Nanobody recognition of the flagellar protein FliJ

The target is the flagellar FliJ protein of Denitrovibrio.

Target sequence: MKATTLYKYGKKVELAEEMYHQKVALLERQKKILNRLKTTQIIKTGWFQKKRQLELTERLQCKVDRNEIIVKKLLKLKDKYIEDFKYQREACGLIDHTFIDKFYEDKA

Starting nanobody, numbered sequentially along the chain: QVQLQESGGGLVQAGGSLRLSCAASGNIFDLFAMGWYRQAPGKEREFVAAISGVGRTKYADSVKGRFTISRDNAKNTVYLQMNSLKPEDTAVYYCASPLIGYWGQGTQVTVSS

Predicted complex (target, then binder):
Amino acid sequence: MKATTLYKYGKKVELAEEMYHQKVALLERQKKILNRLKTTQIIKTGWFQKKRQLELTERLQCKVDRNEIIVKKLLKLKDKYIEDFKYQREACGLIDHTFIDKFYEDKA
Amino acid sequence: QVQLQESGGGLVQAGGSLRLSCAASGNIFDLFAMGWYRQAPGKEREFVAAISGVGRTKYADSVKGRFTISRDNAKNTVYLQMNSLKPEDTAVYYCASPLIGYWGQGTQVTVSS
């Protein structure tokens, strides 16, 4: 098998890895902001300021919920691409997957 | 094919620092994870650090906080900055492209107490 084929499958793993971890990082930032909004009491006077903060909190909660779904889908895609890559590696005589198992595999 | 050449090893006193370099030949360096492994006499080769093509890093627990892996894709080079060295870090250090099975020849690091 040519190195070009192994390169193609490895590239898919790296792209999925990047997408997954970028989305996880975004989700973690959004969760921190959301937690701050929920734990900061709305002590400011004025009905308008309370309504605005509640609206922002709801919008962020929706984004967090959506991104949790996307993160799970990206993890599944990454796991599939890793299995495809392992198959191609074995076809090239590379049967030791210890590095892949330690470096790329994450748990939901 | 890919050829990996380590450099920067040597003798250093405990508490000192060394920077290992790994030059890769070929045109696929920036697409694959690169790593450092080490093997002390009489022991199995162990993982030290790795960096993915997109820059995500992972370290063995024994070196976290003391070692830093980095890469310079323009130079096709991976670095391992080793600080606060201990006699237990004494080993032959190997650069690797573990996803495609290429290994360097190794460079000796000796940390004297």
């Amino acid at each position: 098998m040519k190195a070009t084929t192994l390169y193609k499958y490895g590239k898919k793993v790296e792209l999925a890895e990047e997408m997954y971890h970028q989305k996880v990082a975004l989700l973690e930032r959004q969760k921190k902001i959301l937690n701050r909004l929920k734990t900061t009491q709305i002590i400011k006077t004025g009905w308008f300021q309370k309504k605005r903060q509640l609206e922002l909190t709801e919008r962020l909660q929706c984004k967090v919920d959506r991104n949790e779904i996307i993160v799970k889908k990206l993890l599944k895609l990454k796991d599939k691409y890793i299995e495809d890559f392992k198959y191609q590696r074995e076809a090239c005589g590379l049967i030791d997957h210890t590095f892949i198992d330690k470096f790329y595999e994450d748990k939901a | 094919q890919v050829q990996l050449q380590e450099s920067g090893g040597g003798l250093v006193q405990a508490g000192g620092s060394l920077r290992l370099s790994c030059a890769a030949s070929g045109n696929i360096f920036d697409l694959f994870a690169m790593g450092w492994y080490r093997q002390a006499p009489g022991k199995e080769r162990e993982f030290v650090a790795a960096i993915s093509g997109v820059g995500r890093t992972k370290y063995a627990d024994s070196v976290k906080g003391r070692f830093t892996i980095s890469r310079d894709n323009a130079k096709n080079t991976v670095y391992l900055q080793m600080n606060s060295l201990k006699p237990e870090d004494t080993a032959v250090y190997y650069c690797a492209s573990p996803l495609i099975g290429y290994w360097g020849q190794g460079t000796q690091v000796t940390v004297s107490s």

All structures here are modeled, and every effect on binding is an estimate that no experiment has tested.

1. The first variant changes the nanobody's alanine 50 to isoleucine and arginine 56 to lysine, both in CDR2. Ala50 rests on the target's Phe99 and Phe103, while Arg56 forms a salt bridge with target Glu17 and a hydrogen bond to His21. The variant is predicted to bind much worse, and the starting design remains the incumbent. No reliable pose emerges, so neither the bulk of isoleucine nor the shorter reach of lysine can be singled out.

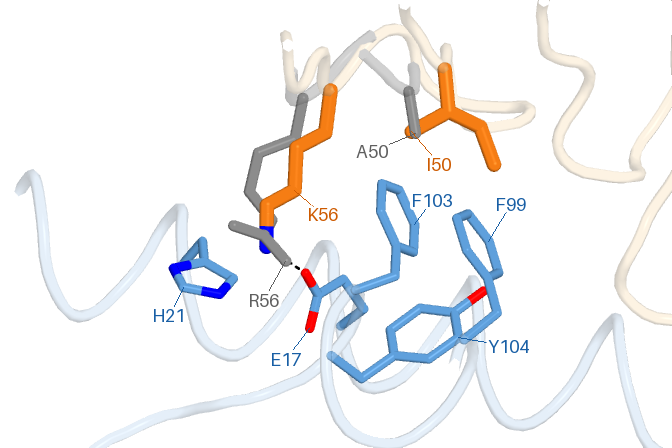
Arginine 56 to lysine and alanine 50 to isoleucine near Glu17, His21, Phe99 and Phe103, with old side chains gray, new ones orange and target residues blue. Each close-up shows one of several predicted models, with close polar atoms joined by dashes; some don't hold up in repeat predictions, and the text doesn't count them.

2. Three substitutions come together: leucine 31 to tyrosine (CDR1), threonine 57 to arginine (CDR2) and isoleucine 100 to valine (CDR3). The old residues respectively pack against target Tyr7, graze Phe103 and lean on Leu6. Predicted affinity is essentially unchanged, so the incumbent stays. Tyr31 adds target Lys11, Val100 keeps Leu6, and Arg57 finds no lasting partner, suggesting some latitude at these positions.

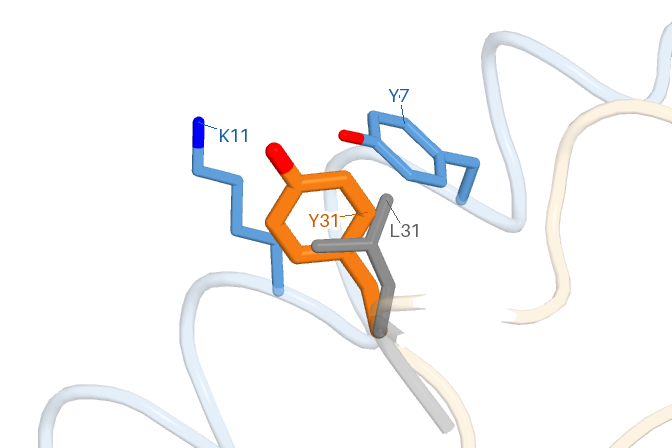
Leucine 31 to tyrosine beside target Tyr7 and Lys11.

3. This variant changes isoleucine 28 to valine in CDR1 and serine 52 to glutamine in CDR2. Ile28 has no persistent contact, whereas Ser52 lies against target Phe103. The pair is expected to reduce affinity and is dropped. The complex cannot be modeled with confidence, though crowding by glutamine is a plausible cause.

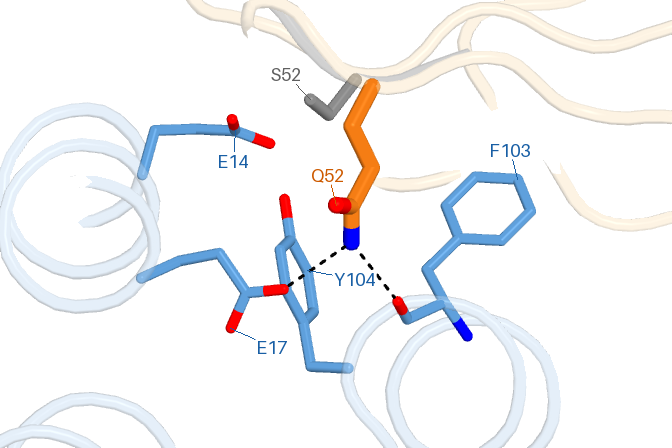
Serine 52 to glutamine near target Glu14, Glu17, Phe103 and Tyr104.

4. Next come phenylalanine 32 to tyrosine and alanine 33 to valine in CDR1, with arginine 56 to histidine. Phe32 packs on target Tyr7, Ala33 on Phe99, and Arg56 engages Glu17 and His21. The combination is predicted to weaken binding and is set aside. Tyr32 gains hydrogen bonds to the backbone of target Leu6 and Tyr7, and Val33 reaches Phe103, but His56 keeps only packing against His21. The lost salt bridge may outweigh the gains.

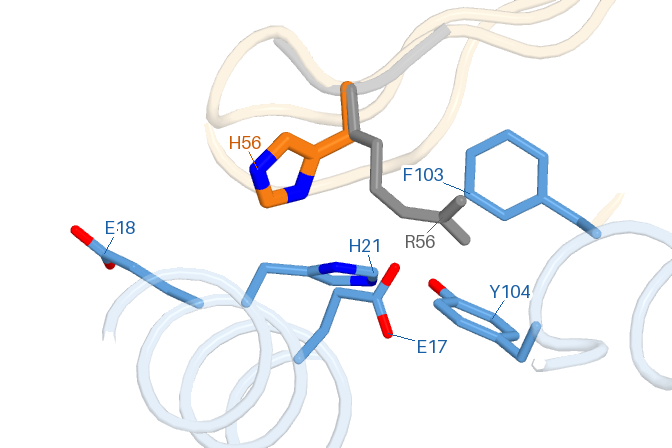
Arginine 56 to histidine near target Glu17, Glu18 and His21.

5. A single substitution takes CDR3 leucine 99 to alanine. The leucine contacts the target's Phe85, Phe99, Ile100 and Tyr104, and its backbone hydrogen-bonds to Arg89. The change is expected to enhance affinity, and the variant becomes the incumbent. Ala99 retains both phenylalanines and the backbone bond. Elsewhere, binder Leu31 leaves Tyr7, but Phe32 reaches target Gly10, and Ala33 and Lys58 gain contacts with Phe103. The smaller side chain probably lets neighboring loops settle closer.

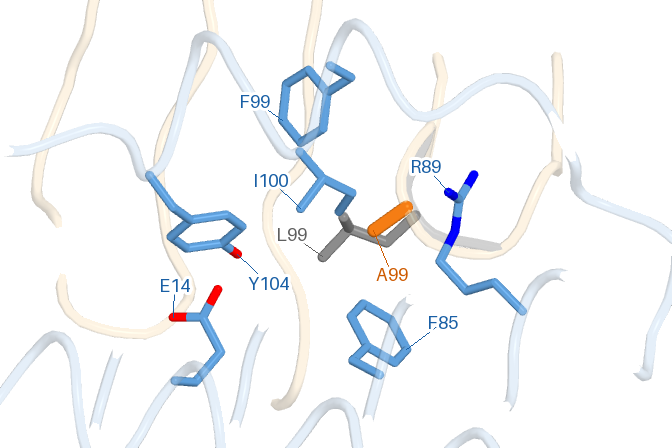
Leucine 99 to alanine among target Phe85, Arg89, Phe99, Ile100 and Tyr104.

6. On the Ala99 background, phenylalanine 32 goes to tryptophan, arginine 56 to glycine and CDR2 lysine 58 to arginine. Phe32 covers target Tyr7 and Gly10, Arg56 holds Glu17 and His21, and Lys58 hydrogen-bonds to the backbone of Lys102 and Phe103. These changes are predicted to impair binding severely and are discarded. No dependable pose is found. Glycine cannot supply the salt bridge, but either larger residue could also contribute.

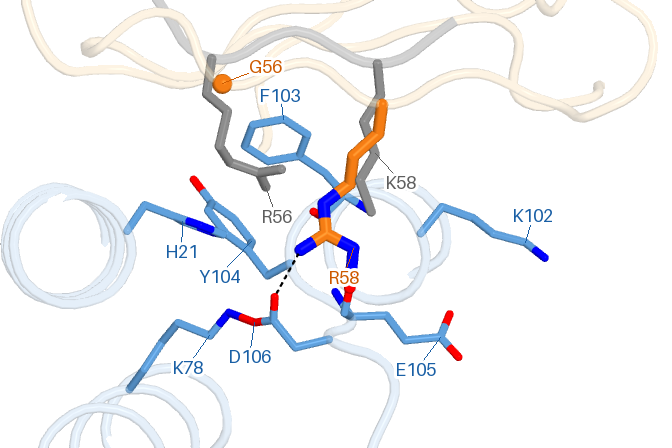
Lysine 58 to arginine and arginine 56 to glycine near target His21, Lys102 and Phe103.

7. Here the substitutions are alanine 33 to serine and isoleucine 100 to glycine. Ala33 sits on target Phe99 and Phe103, and the binder's Ile100 on Leu6 and Tyr7. Together they are expected to hurt, and the incumbent stands. The pose shifts: Ser33 hydrogen-bonds to target Glu14 and Tyr104, Gly100 merely brushes Arg89, and Ala99 loses both phenylalanines. The new polar bonds apparently do not repay the lost hydrophobic packing.

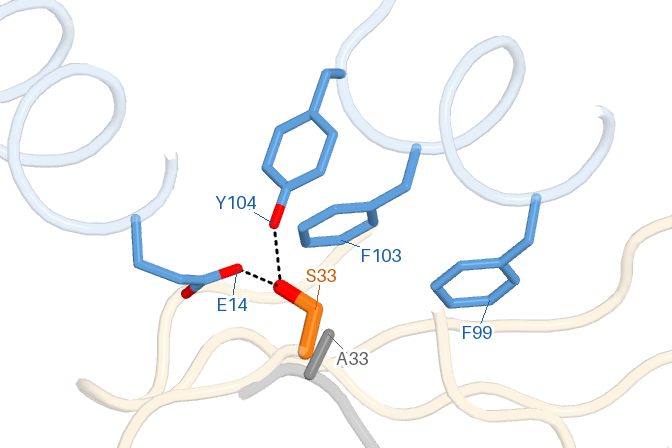
Alanine 33 to serine near target Glu14, Phe99, Phe103 and Tyr104.

8. This variant changes only serine 52 to leucine, at the contact with target Phe103. It is predicted to bind far worse and is not kept. Leu52 loses that contact and only skims Glu17 and Tyr104, while binder Ala50 comes away from Phe99. As the glutamine variant suggests, there seems to be little room here for a larger side chain.

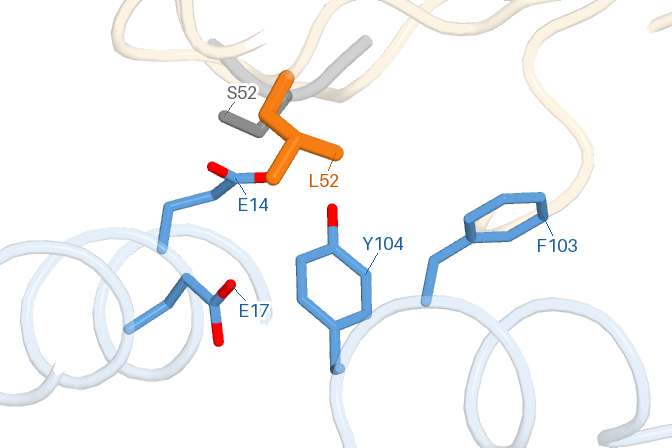
Serine 52 to leucine near target Glu14, Glu17, Phe103 and Tyr104.

9. Three small residues change at once: alanine 33 to threonine, alanine 50 to tyrosine and serine 52 to glycine. Both alanines touch target Phe99 and Phe103, and the serine touches Phe103. The set is expected to reduce affinity, leaving the incumbent in place. Thr33 and Tyr50 keep both rings, and Thr33 bonds to Tyr104, but Gly52 makes little contact. Binder Arg56 and Lys58 lose hydrogen bonds to His21 and Phe103, perhaps because the added bulk displaces CDR2.

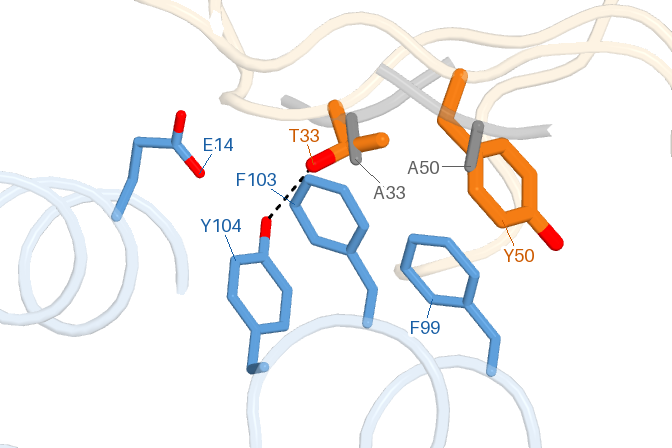
Alanine 33 to threonine and alanine 50 to tyrosine near target Phe99, Phe103 and Tyr104.

10. The next substitution is arginine 56 to tyrosine, replacing the partner of target Glu17 and His21. It is predicted to weaken binding and is dropped. Tyr56 packs against His21 but forms neither the salt bridge nor the hydrogen bond. Given the lysine, histidine and glycine variants, the site likely favors arginine's combination of charge, reach and hydrogen-bond donors.

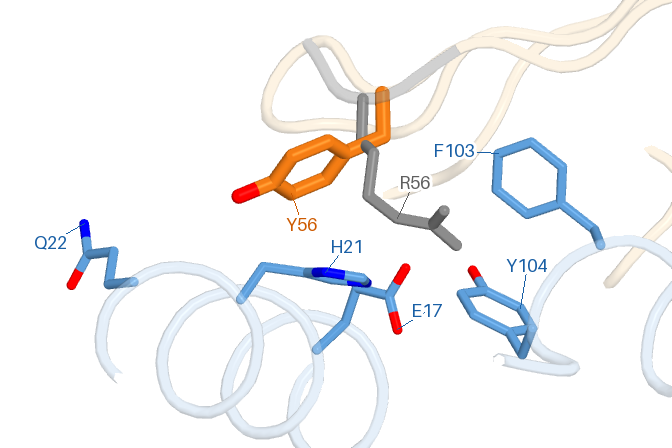
Arginine 56 to tyrosine near target Glu17 and His21.

11. This variant combines leucine 31 to alanine, phenylalanine 32 to leucine and CDR3 tyrosine 102 to glutamate. In the incumbent, Leu31 touches target Lys11, Phe32 touches Tyr7 and Gly10, and Tyr102 grazes Tyr7. It is predicted to bind about equally well and is not adopted. Ala31 and Leu32 cover the same target residues, while Glu102 has no stable contact. An aromatic ring therefore seems dispensable at position 32.

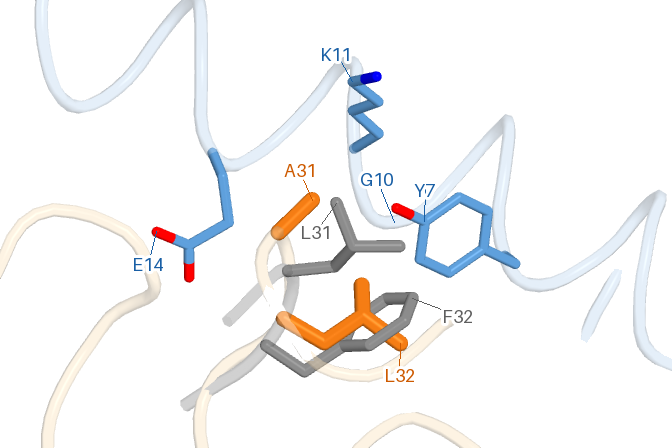
Phenylalanine 32 to leucine and leucine 31 to alanine near target Tyr7, Gly10 and Lys11.

12. Two substitutions are paired: lysine 58 to leucine and isoleucine 100 to leucine. Lys58 bonds to the backbone of target Lys102 and Phe103 and packs on the latter, while binder Ile100 touches Leu6 and Tyr7. The pair is predicted to improve binding and gives a new incumbent. Leu58 packs against Lys102 and Phe103, Leu100 keeps Leu6, and the binder's framework Phe47 gains Phe99 and Lys102, although Arg56 loses its bond to His21. A broader nonpolar contact may be responsible, but neither substitution is tested alone.

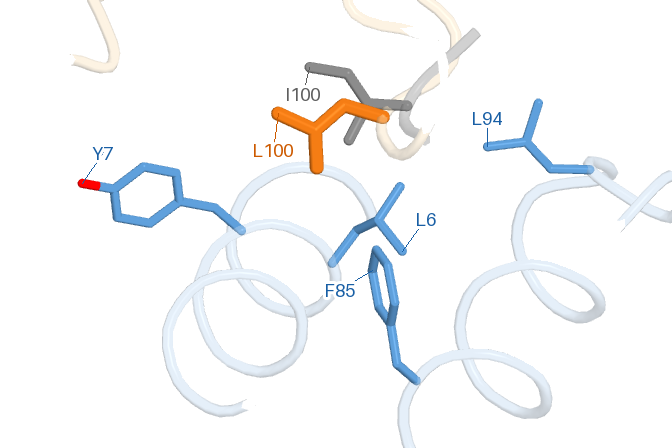
Isoleucine 100 to leucine near target Leu6, Tyr7, Phe85 and Leu94.

13. With Leu58 and Leu100 in place, this variant changes phenylalanine 32 to tyrosine and returns alanine 99 to leucine. Phe32 lies on target Tyr7, Gly10 and Lys11, and Ala99 on Phe85 and Phe99. It is predicted to bind worse and is rejected. Tyr32 bonds to the Tyr7 backbone but loses Lys11, while Leu99 regains target Ile100 and Tyr104. The result fits a preference for alanine at 99, though the tyrosine may share the cost.

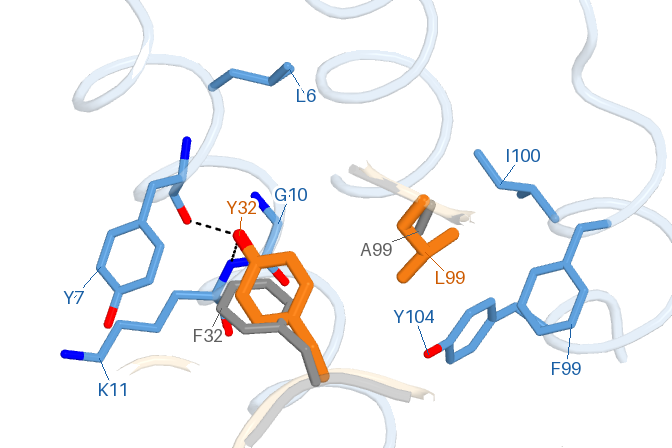
Alanine 99 to leucine and phenylalanine 32 to tyrosine near target Tyr7, Gly10, Phe99 and Tyr104.

14. A lone substitution, phenylalanine 32 to glutamine, replaces the ring that covers target Tyr7, Gly10 and Lys11. It is expected to make little difference to affinity, and the incumbent keeps Phe32. Gln32 packs on Tyr7 and bonds to its backbone, and the backbones of binder Asn27 and Asp30 also bond to Tyr7. These polar contacts may offset the lost packing.

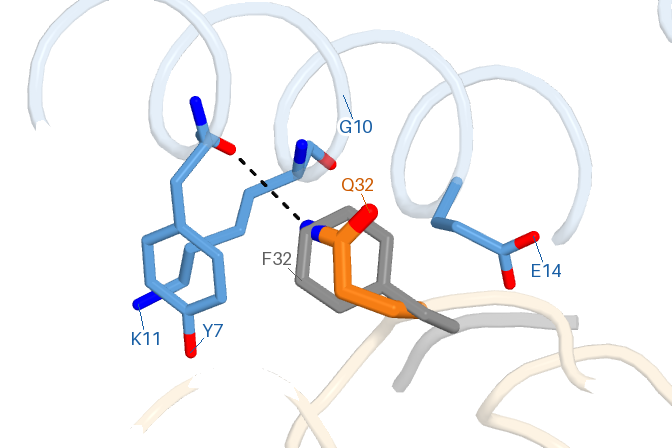
Phenylalanine 32 to glutamine near target Tyr7, Gly10 and Lys11.

15. In CDR2, valine 54 to arginine alters a residue that rests against target Glu18. Predicted binding is about the same, so the substitution is not carried forward. Arg54 keeps the packing and adds a salt bridge to Glu18. The ion pair may only repay the cost of desolvating and ordering a long, charged side chain.

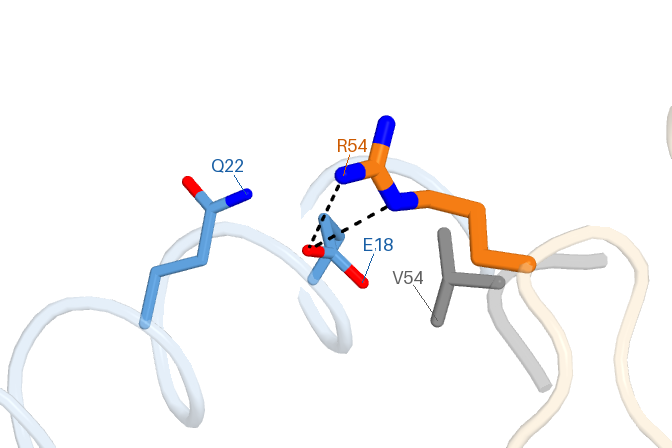
Valine 54 to arginine beside target Glu18 and Gln22.

16. This variant introduces phenylalanine 32 to histidine, alanine 33 to tyrosine and leucine 100 to valine. The old residues contact, in turn, the target's Tyr7 to Lys11 stretch, Phe99 with Phe103, and Leu6. The trio is expected to reduce affinity sharply and is abandoned. It yields no trustworthy pose. Tyr33 is the likeliest cause, since Val100 and other residues at 32 have been tolerated, but its effect is not isolated.

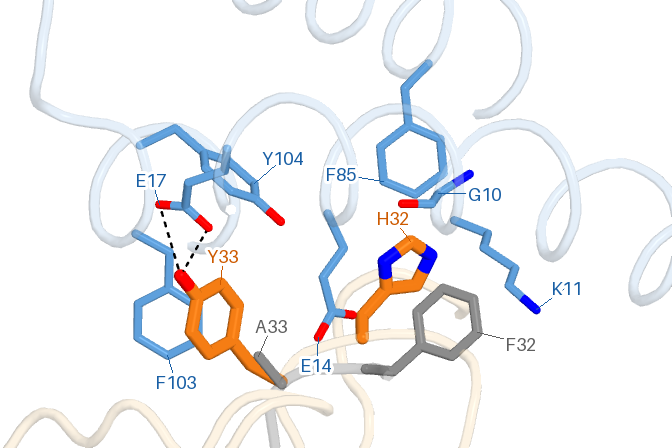
Phenylalanine 32 to histidine and alanine 33 to tyrosine near target Gly10, Glu14, Phe103 and Tyr104.

17. The substitutions here are aspartate 30 to serine in CDR1, with glycine 53 to serine and valine 54 to alanine in CDR2. Of the old residues, only Val54 has a consistent contact, with target Glu18. The combination is predicted to strengthen binding and becomes the incumbent. Ser53 hydrogen-bonds to target Glu14 through both backbone and side chain, Ala54 keeps Glu18, and Ser30 remains unengaged. Pairing with the Glu14 carboxylate is a plausible source of the gain, though the three effects cannot be separated.

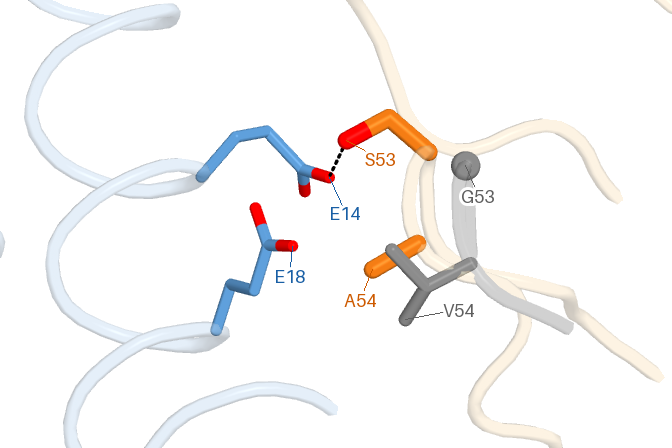
Valine 54 to alanine and glycine 53 to serine beside target Glu14 and Glu18.

Variant 17 is the best design overall and is predicted to bind far better than the starting nanobody, with a confidently modeled interface. It differs from the start at Ser30, Ser53, Ala54, Leu58, Ala99 and Leu100.

Final sequence: QVQLQESGGGLVQAGGSLRLSCAASGNIFSLFAMGWYRQAPGKEREFVAAISSAGRTLYADSVKGRFTISRDNAKNTVYLQMNSLKPEDTAVYYCASPALGYWGQGTQVTVSS

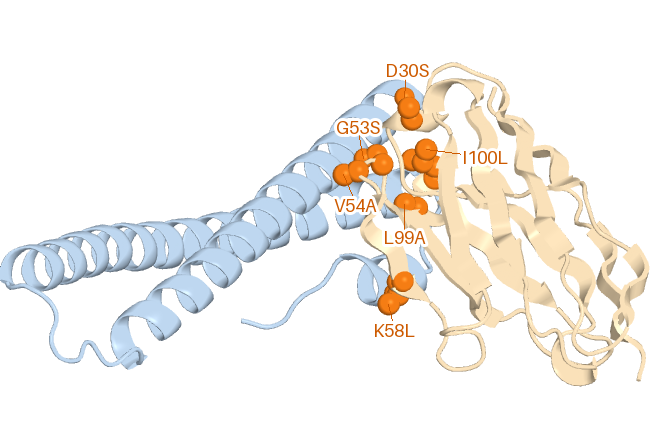
The final complex, with the target pale blue, the nanobody pale orange and the side chains that differ from the start as orange spheres.

The predictions favor a close, largely nonpolar fit to the target's helical Phe85, Phe99 and Phe103. The binder supplies it with small residues, Ala33, Ala50, Ser52 and Ala99, flanked by Phe47, Pro98 and Leu58, while the backbone of Ala99 bonds to target Arg89. Along the target's Glu14 to His21 stretch, they favor Arg56 for its salt bridge with Glu17 and a hydrogen-bond donor such as Ser53 for Glu14. Near target Leu6, Tyr7 and Lys11, they favor an aliphatic side chain at binder position 100 and allow more variety at 31 and 32.

The models argue against replacing Arg56 or enlarging positions 52 and 99, and, on the weaker evidence of combined substitutions, against changing Ala33 or Ala50 or placing glycine at 100. Extra hydrogen bonds or a new salt bridge do not in themselves raise predicted affinity, and appear most useful when the snug fit over the target's phenylalanines is preserved.